User: Which surface does this minibinder cover on the copper chaperone CopZ from Maribacter?

Target: MGIKLFISFFFLSALSFSDISAQESTSKIVMQTPNNITHATIAIDGMACQEGCANKIGANLKEAKGVLSADISFENKNGIIVFDPTVIGLEEIEHIITNTKFNNYVYTIKSIQINKE

Starting binder: NNYPPYSEEFMDAVERGLEGLERYLEAEAGPPDPEVEMKMMILRMLYERLRRGEMSLEEFMEEVAKVLRDYGKVAEGFLRRVLEEYRRLEAQ

A model of the two together, with the target as the first chain:
């Protein structure tokens, strides 16, 4: 059913959009999501491991309405969150991160970078 | 020009929303951006007028929409969440 979301966005034009229809242009680029989806890279301090801290933060973010994906990395000390800014704001995303409960760890946000697609 | 004050809980939620909006606009613009700084100064002035009862919520939302006209969906998201918090907190 994720494909239907992709196709729903595609309602603006023909399947796979006019530029790159299904299978037509071999090197088809997935440009069928020109909506205002935001990619944020958030530096997170306080995580102690991937399996506990990072995965718990990621799970909580993925449950939030408006978050499309959340890839939290202990090794990189960050998270890459894809979200719809009409549905959820950074204040809620930050709140979820800093309020995630796993042992007595304290998570803080060091910086945020925004990329739009 | 006096409107009933809104609850402290609601005003705190609006302030948190403004802080999140500010971080979003700053992160999107990169280095300090004078336009973002000016707009956030205006929004904080509007927030203070709302908090002091000097403007209605409807007027506040209209003025915010004007200030953020160029920011599209993030502005829409902010305003929608303000209304949702109002219904949740002030309707109780």
């Amino acid at each position: 059913m994720g494909i239907k979301l992709f196709i729903s966005f595609f309602f603006l034009s023909a399947l796979s959009f006019s530029d790159i229809s299904a299978q037509e242009s071999t090197s088809k680029i997935v440009m069928q999501t020109p909506n205002n989806i935001t990619h944020a890279t958030i530096a997170i301090d306080g995580m102690a491991c991937q399996e506990g801290c990072a995965n718990k933060i990621g799970a909580n973010l993925k449950e939030a309405k408006g978050v499309l994906s959340a890839d939290i990395s202990f090794e990189n000390k960050n998270g890459i969150i894809v979200f719809d800014p009409t549905v959820i704001g950074l204040e809620e995303i930050e709140h979820i991160i800093t309020n995630t409960k796993f042992n007595n760890y304290v998570y803080t946000i060091k910086s945020i970078q925004i990329n739009k697609e | 020009n006096n409107y009933p004050p809104y609850s402290e809980e609601f005003m705190d939620a609006v302030e948190r929303g403004l802080e999140g909006l500010e971080r979003y606009l700053e992160a999107e613009a990169g280095p300090p951006d004078p336009e973002v700084e000016m707009k956030m100064m205006i929004l904080r002035m509007l927030y203070e007028r709302l908090r002091r009862g000097e403007m209605s919520l409807e007027e506040f939302m209209e003025e915010v929409a004007k200030v953020l006209r160029d920011y599209g969906k993030v502005a829409e998201g902010f305003l929608r969440r303000v209304l949702e918090e109002y219904r949740r907190l002030e309707a109780q």

Model: Binder helix 1 lies across the target's strand residues T38, F83 and I112 to I114, reaching helical L90 and E94 and loop residue K116. Binder helix 4 meets the target's N36, P85, T86 and E91. All structures and binding effects here are computed and would need experimental confirmation.

User: The first step is R23→Y/E28→W/K73→H. The binder's R23 and E28 form salt bridges with the target's E94 and K116, while its K73 rests on N36 and T86. Is this a predicted downgrade?

Model: Yes, a large one, with no reliable pose. Losing two salt bridges may contribute, but the three effects cannot be separated.

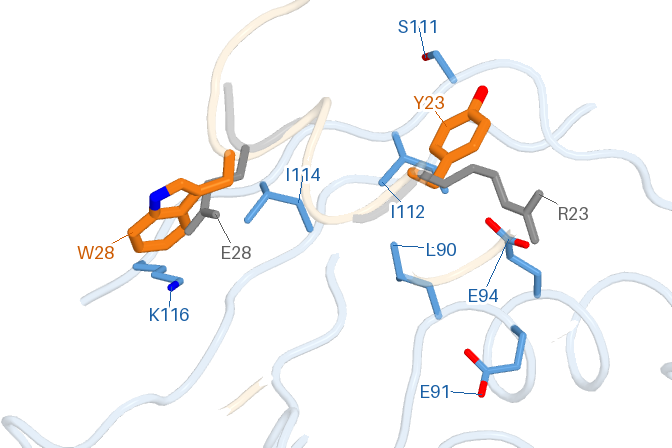
R23→Y/E28→W near target E94, I114 and K116, with old side chains gray, new ones orange and target residues blue. These views use one predicted model apiece and draw its polar contacts as dashes; the text goes by what most predictions agree on, which may be fewer bonds.

User: Next is A27→E/K73→F. A27 nestles against target residues I112 to I114, and K73 against N36 and T86. Is binding predicted to tighten?

Model: No, it looks far weaker, and the placement is uncertain. Glutamate may fit poorly between the isoleucines, though the phenylalanine could also be responsible.

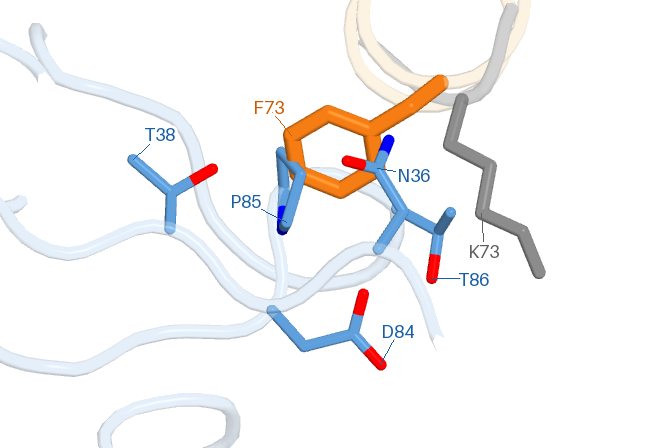
K73→F near target N36, P85 and T86.

User: How does E28→S/K73→V/E84→K fare in the predictions? E28 contacts target I114 and K116, K73 meets N36 and T86, and E84 has no steady partner.

Model: Better, and it becomes the best design so far. S28 only grazes its partners, V73 sits on N36 and P85, and K84 stays free, while the binder's Y24 loses target F83. Valine may suit the nonpolar proline ring, but no mutation earns individual credit. The K116 salt bridge appears dispensable.

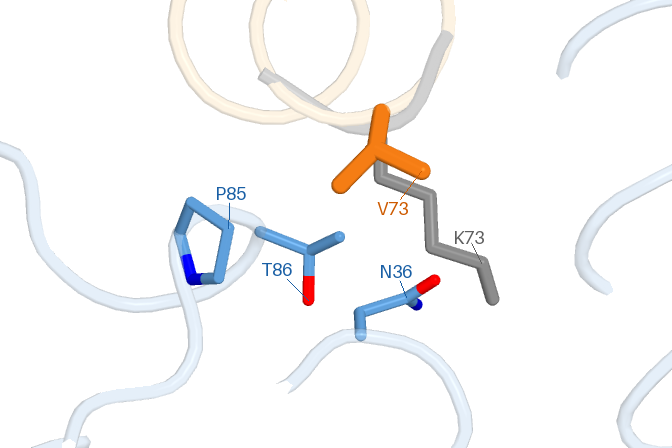
K73→V beside target N36, P85 and T86.

User: From that design, is R16→V/R23→H/E58→V a predicted downgrade? R23 pairs with target E94, while R16 brushes E91 and helix 3's E58 brushes K4.

Model: Yes, a severe one, without a dependable pose. Shorter, mostly neutral histidine probably cannot replace arginine's salt bridge, though the valines may contribute.

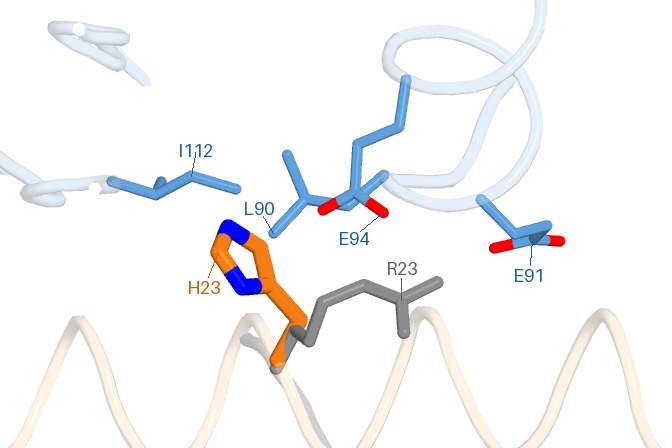
R23→H near target E94 and I112.

User: G72→P changes a helix 4 residue with no steady target contact. Is tighter binding expected?

Model: Yes, and this is now the best design so far. The pose shifts, yet P72 has no steady partner either, so contacts don't explain the gain. Proline might help by stiffening the local backbone.

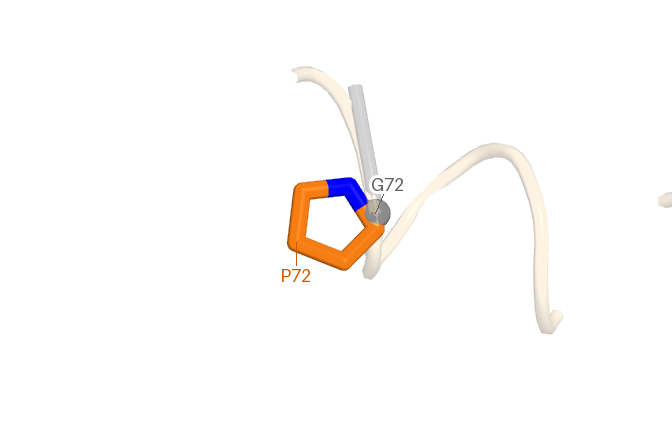
G72→P, with no target residue close enough to draw.

User: R81 now hydrogen-bonds to the backbone of target P85 and forms a salt bridge with E91. How does R81→M fare?

Model: Far worse in the prediction, with no trustworthy pose. Methionine is long but lacks arginine's charge and hydrogen-bond donors. Since it is the only change, those polar links likely anchor helix 4.

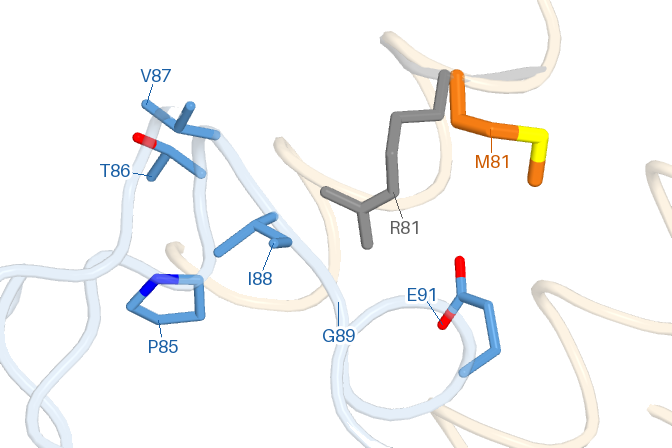
R81→M near target P85 and E91.

User: Consider Y24→R/R80→H. Y24 hydrogen-bonds to target T38 and lies against F83, L90 and I114, while R80 skims T86. Is that a computed downgrade?

Model: Yes, a large one, and no clear pose emerges. Putting a charge where an aromatic ring covered hydrophobic residues is the likelier cause, although it isn't isolated.

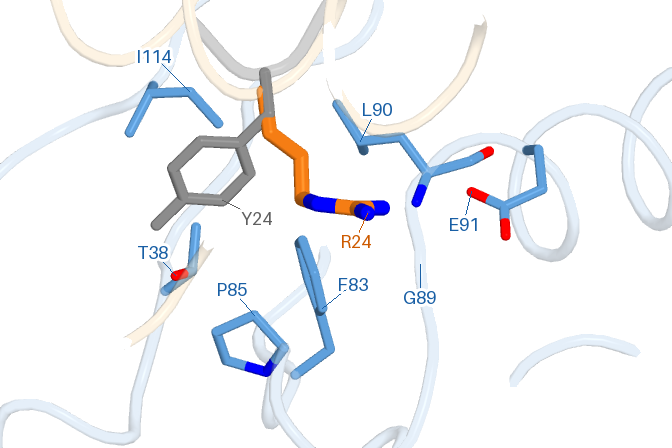
Y24→R among target T38, F83, L90 and I114.

User: Does S28→I/V73→A tighten predicted binding? S28 grazes target I114 and K116, and V73 rests on N36.

Model: No, it weakens greatly. I28 meets I114 and A73 keeps N36, but the pose moves and the binder's R81 loses its hydrogen bond to target P85. Disturbing that anchor may outweigh the added hydrophobic contact.

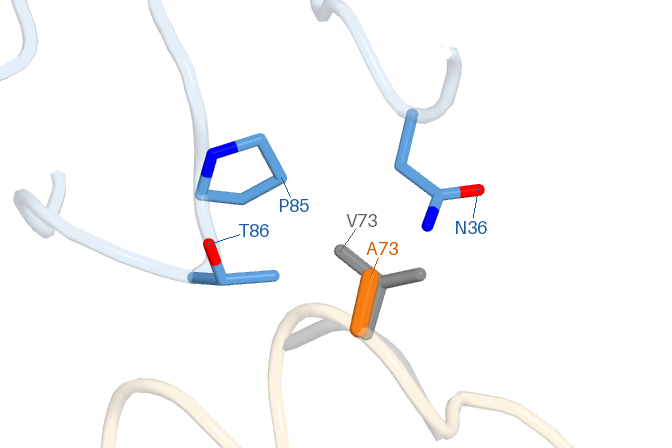
V73→A near target N36, P85 and T86.

User: How does G17→H/G20→N/Y24→S compare? Both glycines lightly touch target E91, G20 also L90, and Y24 covers the patch around F83.

Model: It is predicted to fare far worse, with no credible placement. Serine keeps a hydroxyl but probably leaves the hydrophobic patch uncovered, and asparagine may crowd the target helix.

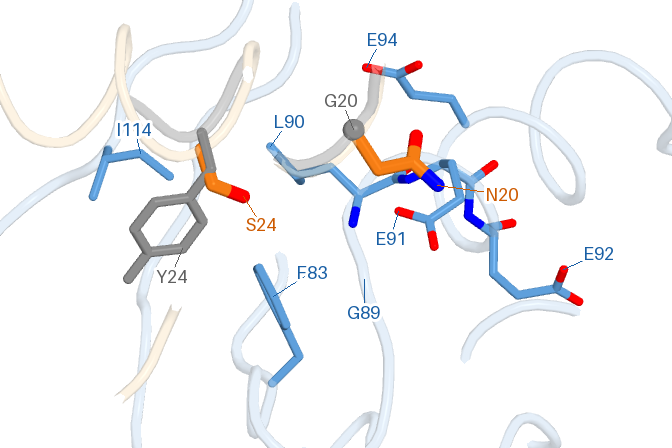
Y24→S/G20→N near target F83, L90 and E91.

User: Is E76→Q a predicted downgrade? E76 just reaches target T86.

Model: No, essentially a lateral move, and it isn't kept. Q76 makes the same faint contact, suggesting that charge matters little here.

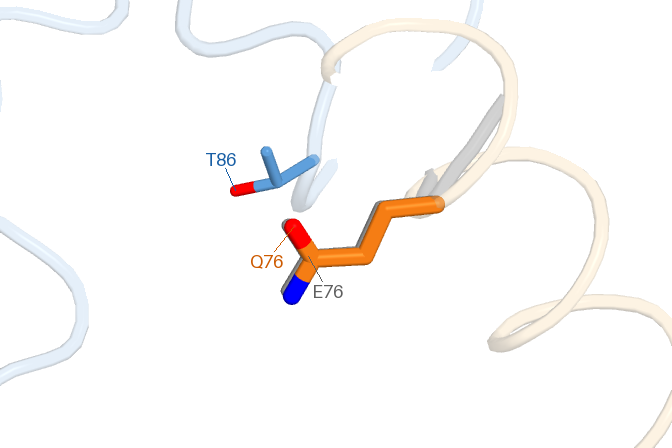
E76→Q beside target T86.

User: Would R23→M/A27→S be expected to bind more tightly? R23 contacts target E94 and I112. A27 sits on I112 to I114 and shares a backbone hydrogen bond with I114.

Model: No, far less tightly, with the pose unresolved. Methionine cannot form the salt bridge, and serine brings polarity into a largely nonpolar contact. Either could be costly.

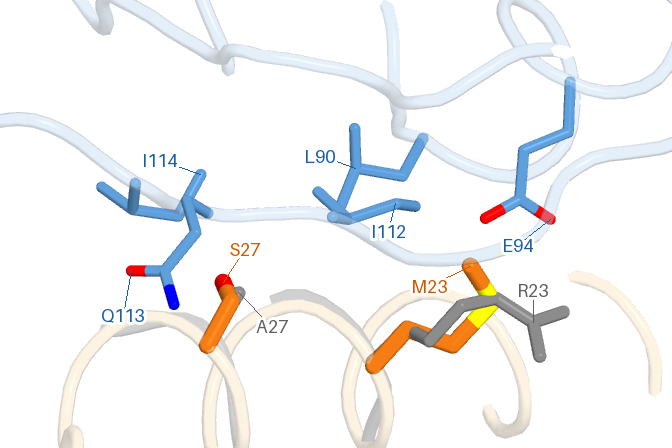
R23→M/A27→S near target E94, I112 and I114.

User: How does G17→H/S28→W fare? G17 has only slight contact with target E91, as S28 does with I114 and K116.

Model: Better by prediction, making it the best design so far. H17 hydrogen-bonds to E91, while W28 lies on I114 and K116 and adds a backbone hydrogen bond with K116. The pose shifts, and the binder's R16 settles against E91. Both ends of this stretch of helix 1 seem to gain grip, though credit is shared. Each residue appeared earlier in a poorly ranked combination, so accompanying mutations matter.

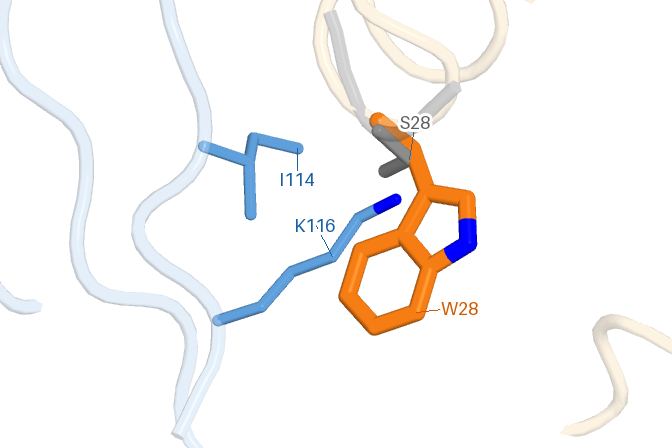
S28→W beside target I114 and K116.

User: R80 only skims target T86. Is R80→Q a modelled downgrade?

Model: Yes, a plain one. Q80 still skims T86, but the pose shifts and the binder's V73 loses target P85. Arginine may help position helix 4 indirectly, since its own contact explains little.

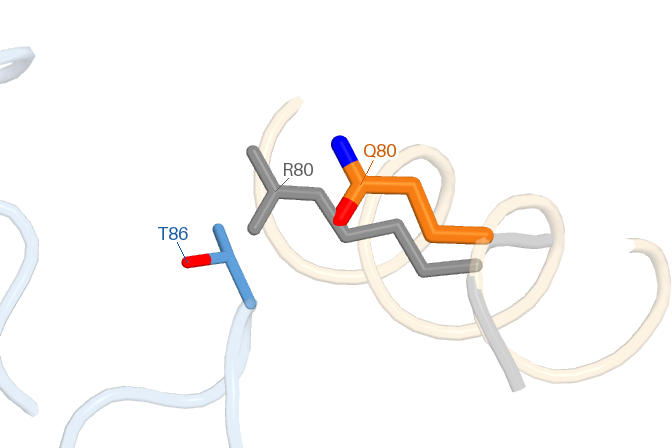
R80→Q beside target T86.

User: Next comes R16→E/H17→L/W28→E. R16 rests on target E91, H17 hydrogen-bonds to it, and W28 covers I114 and K116. Is predicted binding tighter?

Model: No, much weaker. In a shifted pose, E16 hydrogen-bonds to target H95, L17 touches E91, and E28 still meets I114 and K116. The hydrogen bonds from binder positions 17 and 28 are gone, and added negative charge near E91 may also hurt.

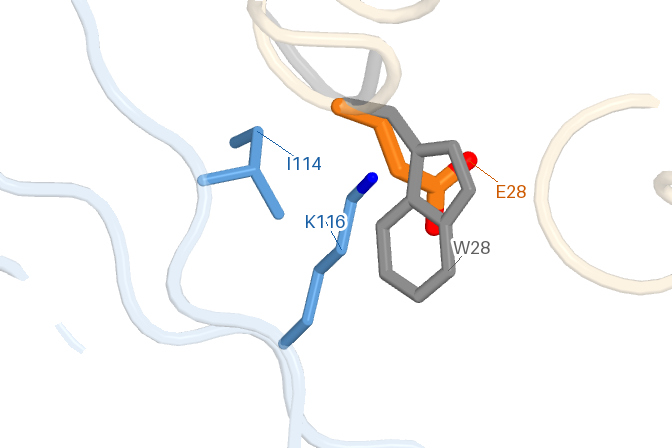
W28→E beside target I114 and K116.

User: How does A27→R/R81→Y fare? A27 fits against target I112 to I114, and R81 links P85 and E91.

Model: Far worse, the prediction says, with no settled pose. Tyrosine gives up the charge, as methionine did, and arginine is probably too bulky for alanine's place.

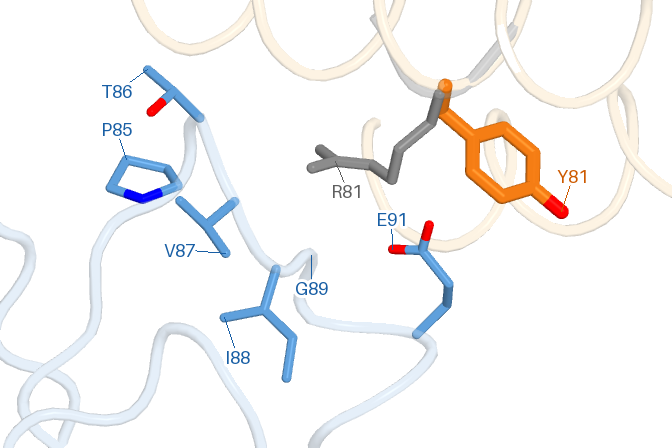
R81→Y near target P85 and E91.

User: Is R23→K/A27→G a predicted downgrade? R23 pairs with target E94, and A27 lies on the strand around I114.

Model: Yes, a large one, with no convincing pose. Lysine keeps the charge but may miss arginine's geometry, while glycine removes a packing methyl group and can loosen a helix. Either or both may matter.

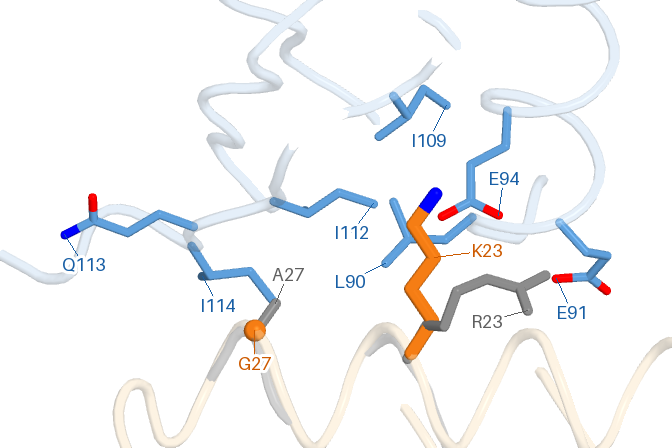
A27→G/R23→K near target E94, I112 and I114.

User: Does G20→R/W28→Q/G77→W tighten predicted binding? G20 brushes target L90 and E91, W28 covers I114 and K116, and G77 brushes P85 and T86.

Model: No, it looks far weaker, and the placement is unreliable. The glycines may allow a close approach that large side chains block, though losing tryptophan at 28 confounds this.

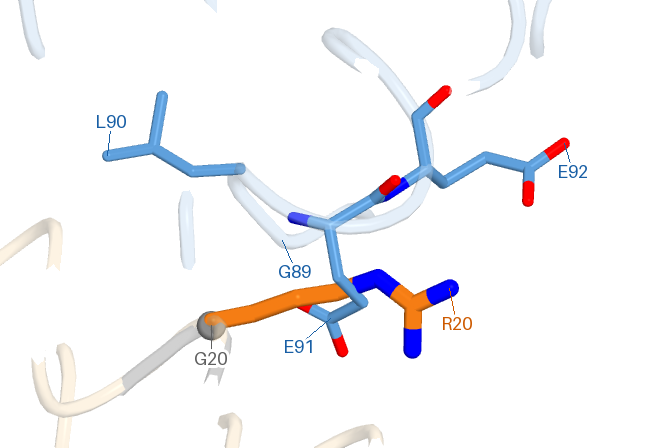
G20→R near target L90 and E91.

User: Which design is best overall, and what does this target want?

Model: The best carries G17→H/E28→W/G72→P/K73→V/E84→K. It is predicted to bind far better than the start, with a confidently modelled interface.

Final binder: NNYPPYSEEFMDAVERHLEGLERYLEAWAGPPDPEVEMKMMILRMLYERLRRGEMSLEEFMEEVAKVLRDYPVVAEGFLRRVLKEYRRLEAQ

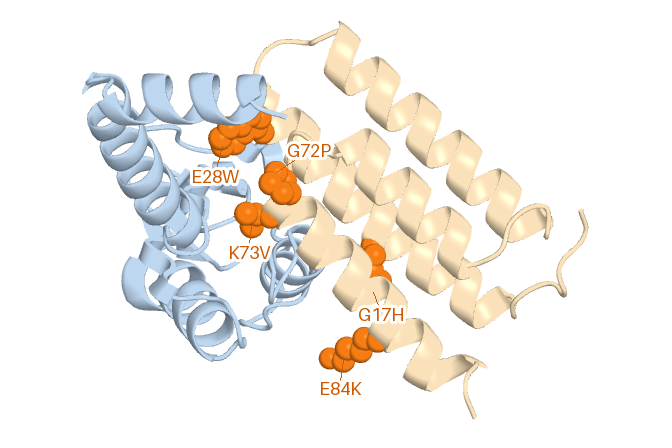
The final complex, with the target pale blue, the binder pale orange and side chains that differ from the start as orange spheres.

On binder helix 1, the predictions favor aromatic Y24 over the target's T38, F83, L90 and I114, small nonpolar A27 against its strand, and R23 opposite its E94. They also favor H17 as a hydrogen-bond partner for target E91 together with broad W28 over I114 and K116. Evidence for all these comes from combined mutations.

On helix 4, single mutations support R81, which links target P85 and E91, along with R80 and P72, whose effects seem indirect. Binder position 76 accepts glutamate or glutamine, and V73, carried forward in a combination, rests on target N36 and P85.

The predictions argue against neutralizing the binder's arginines at 23, 80 and 81 and, more tentatively, against replacing Y24 or A27, enlarging G20 or G77, or adding negative charge near the target's E91.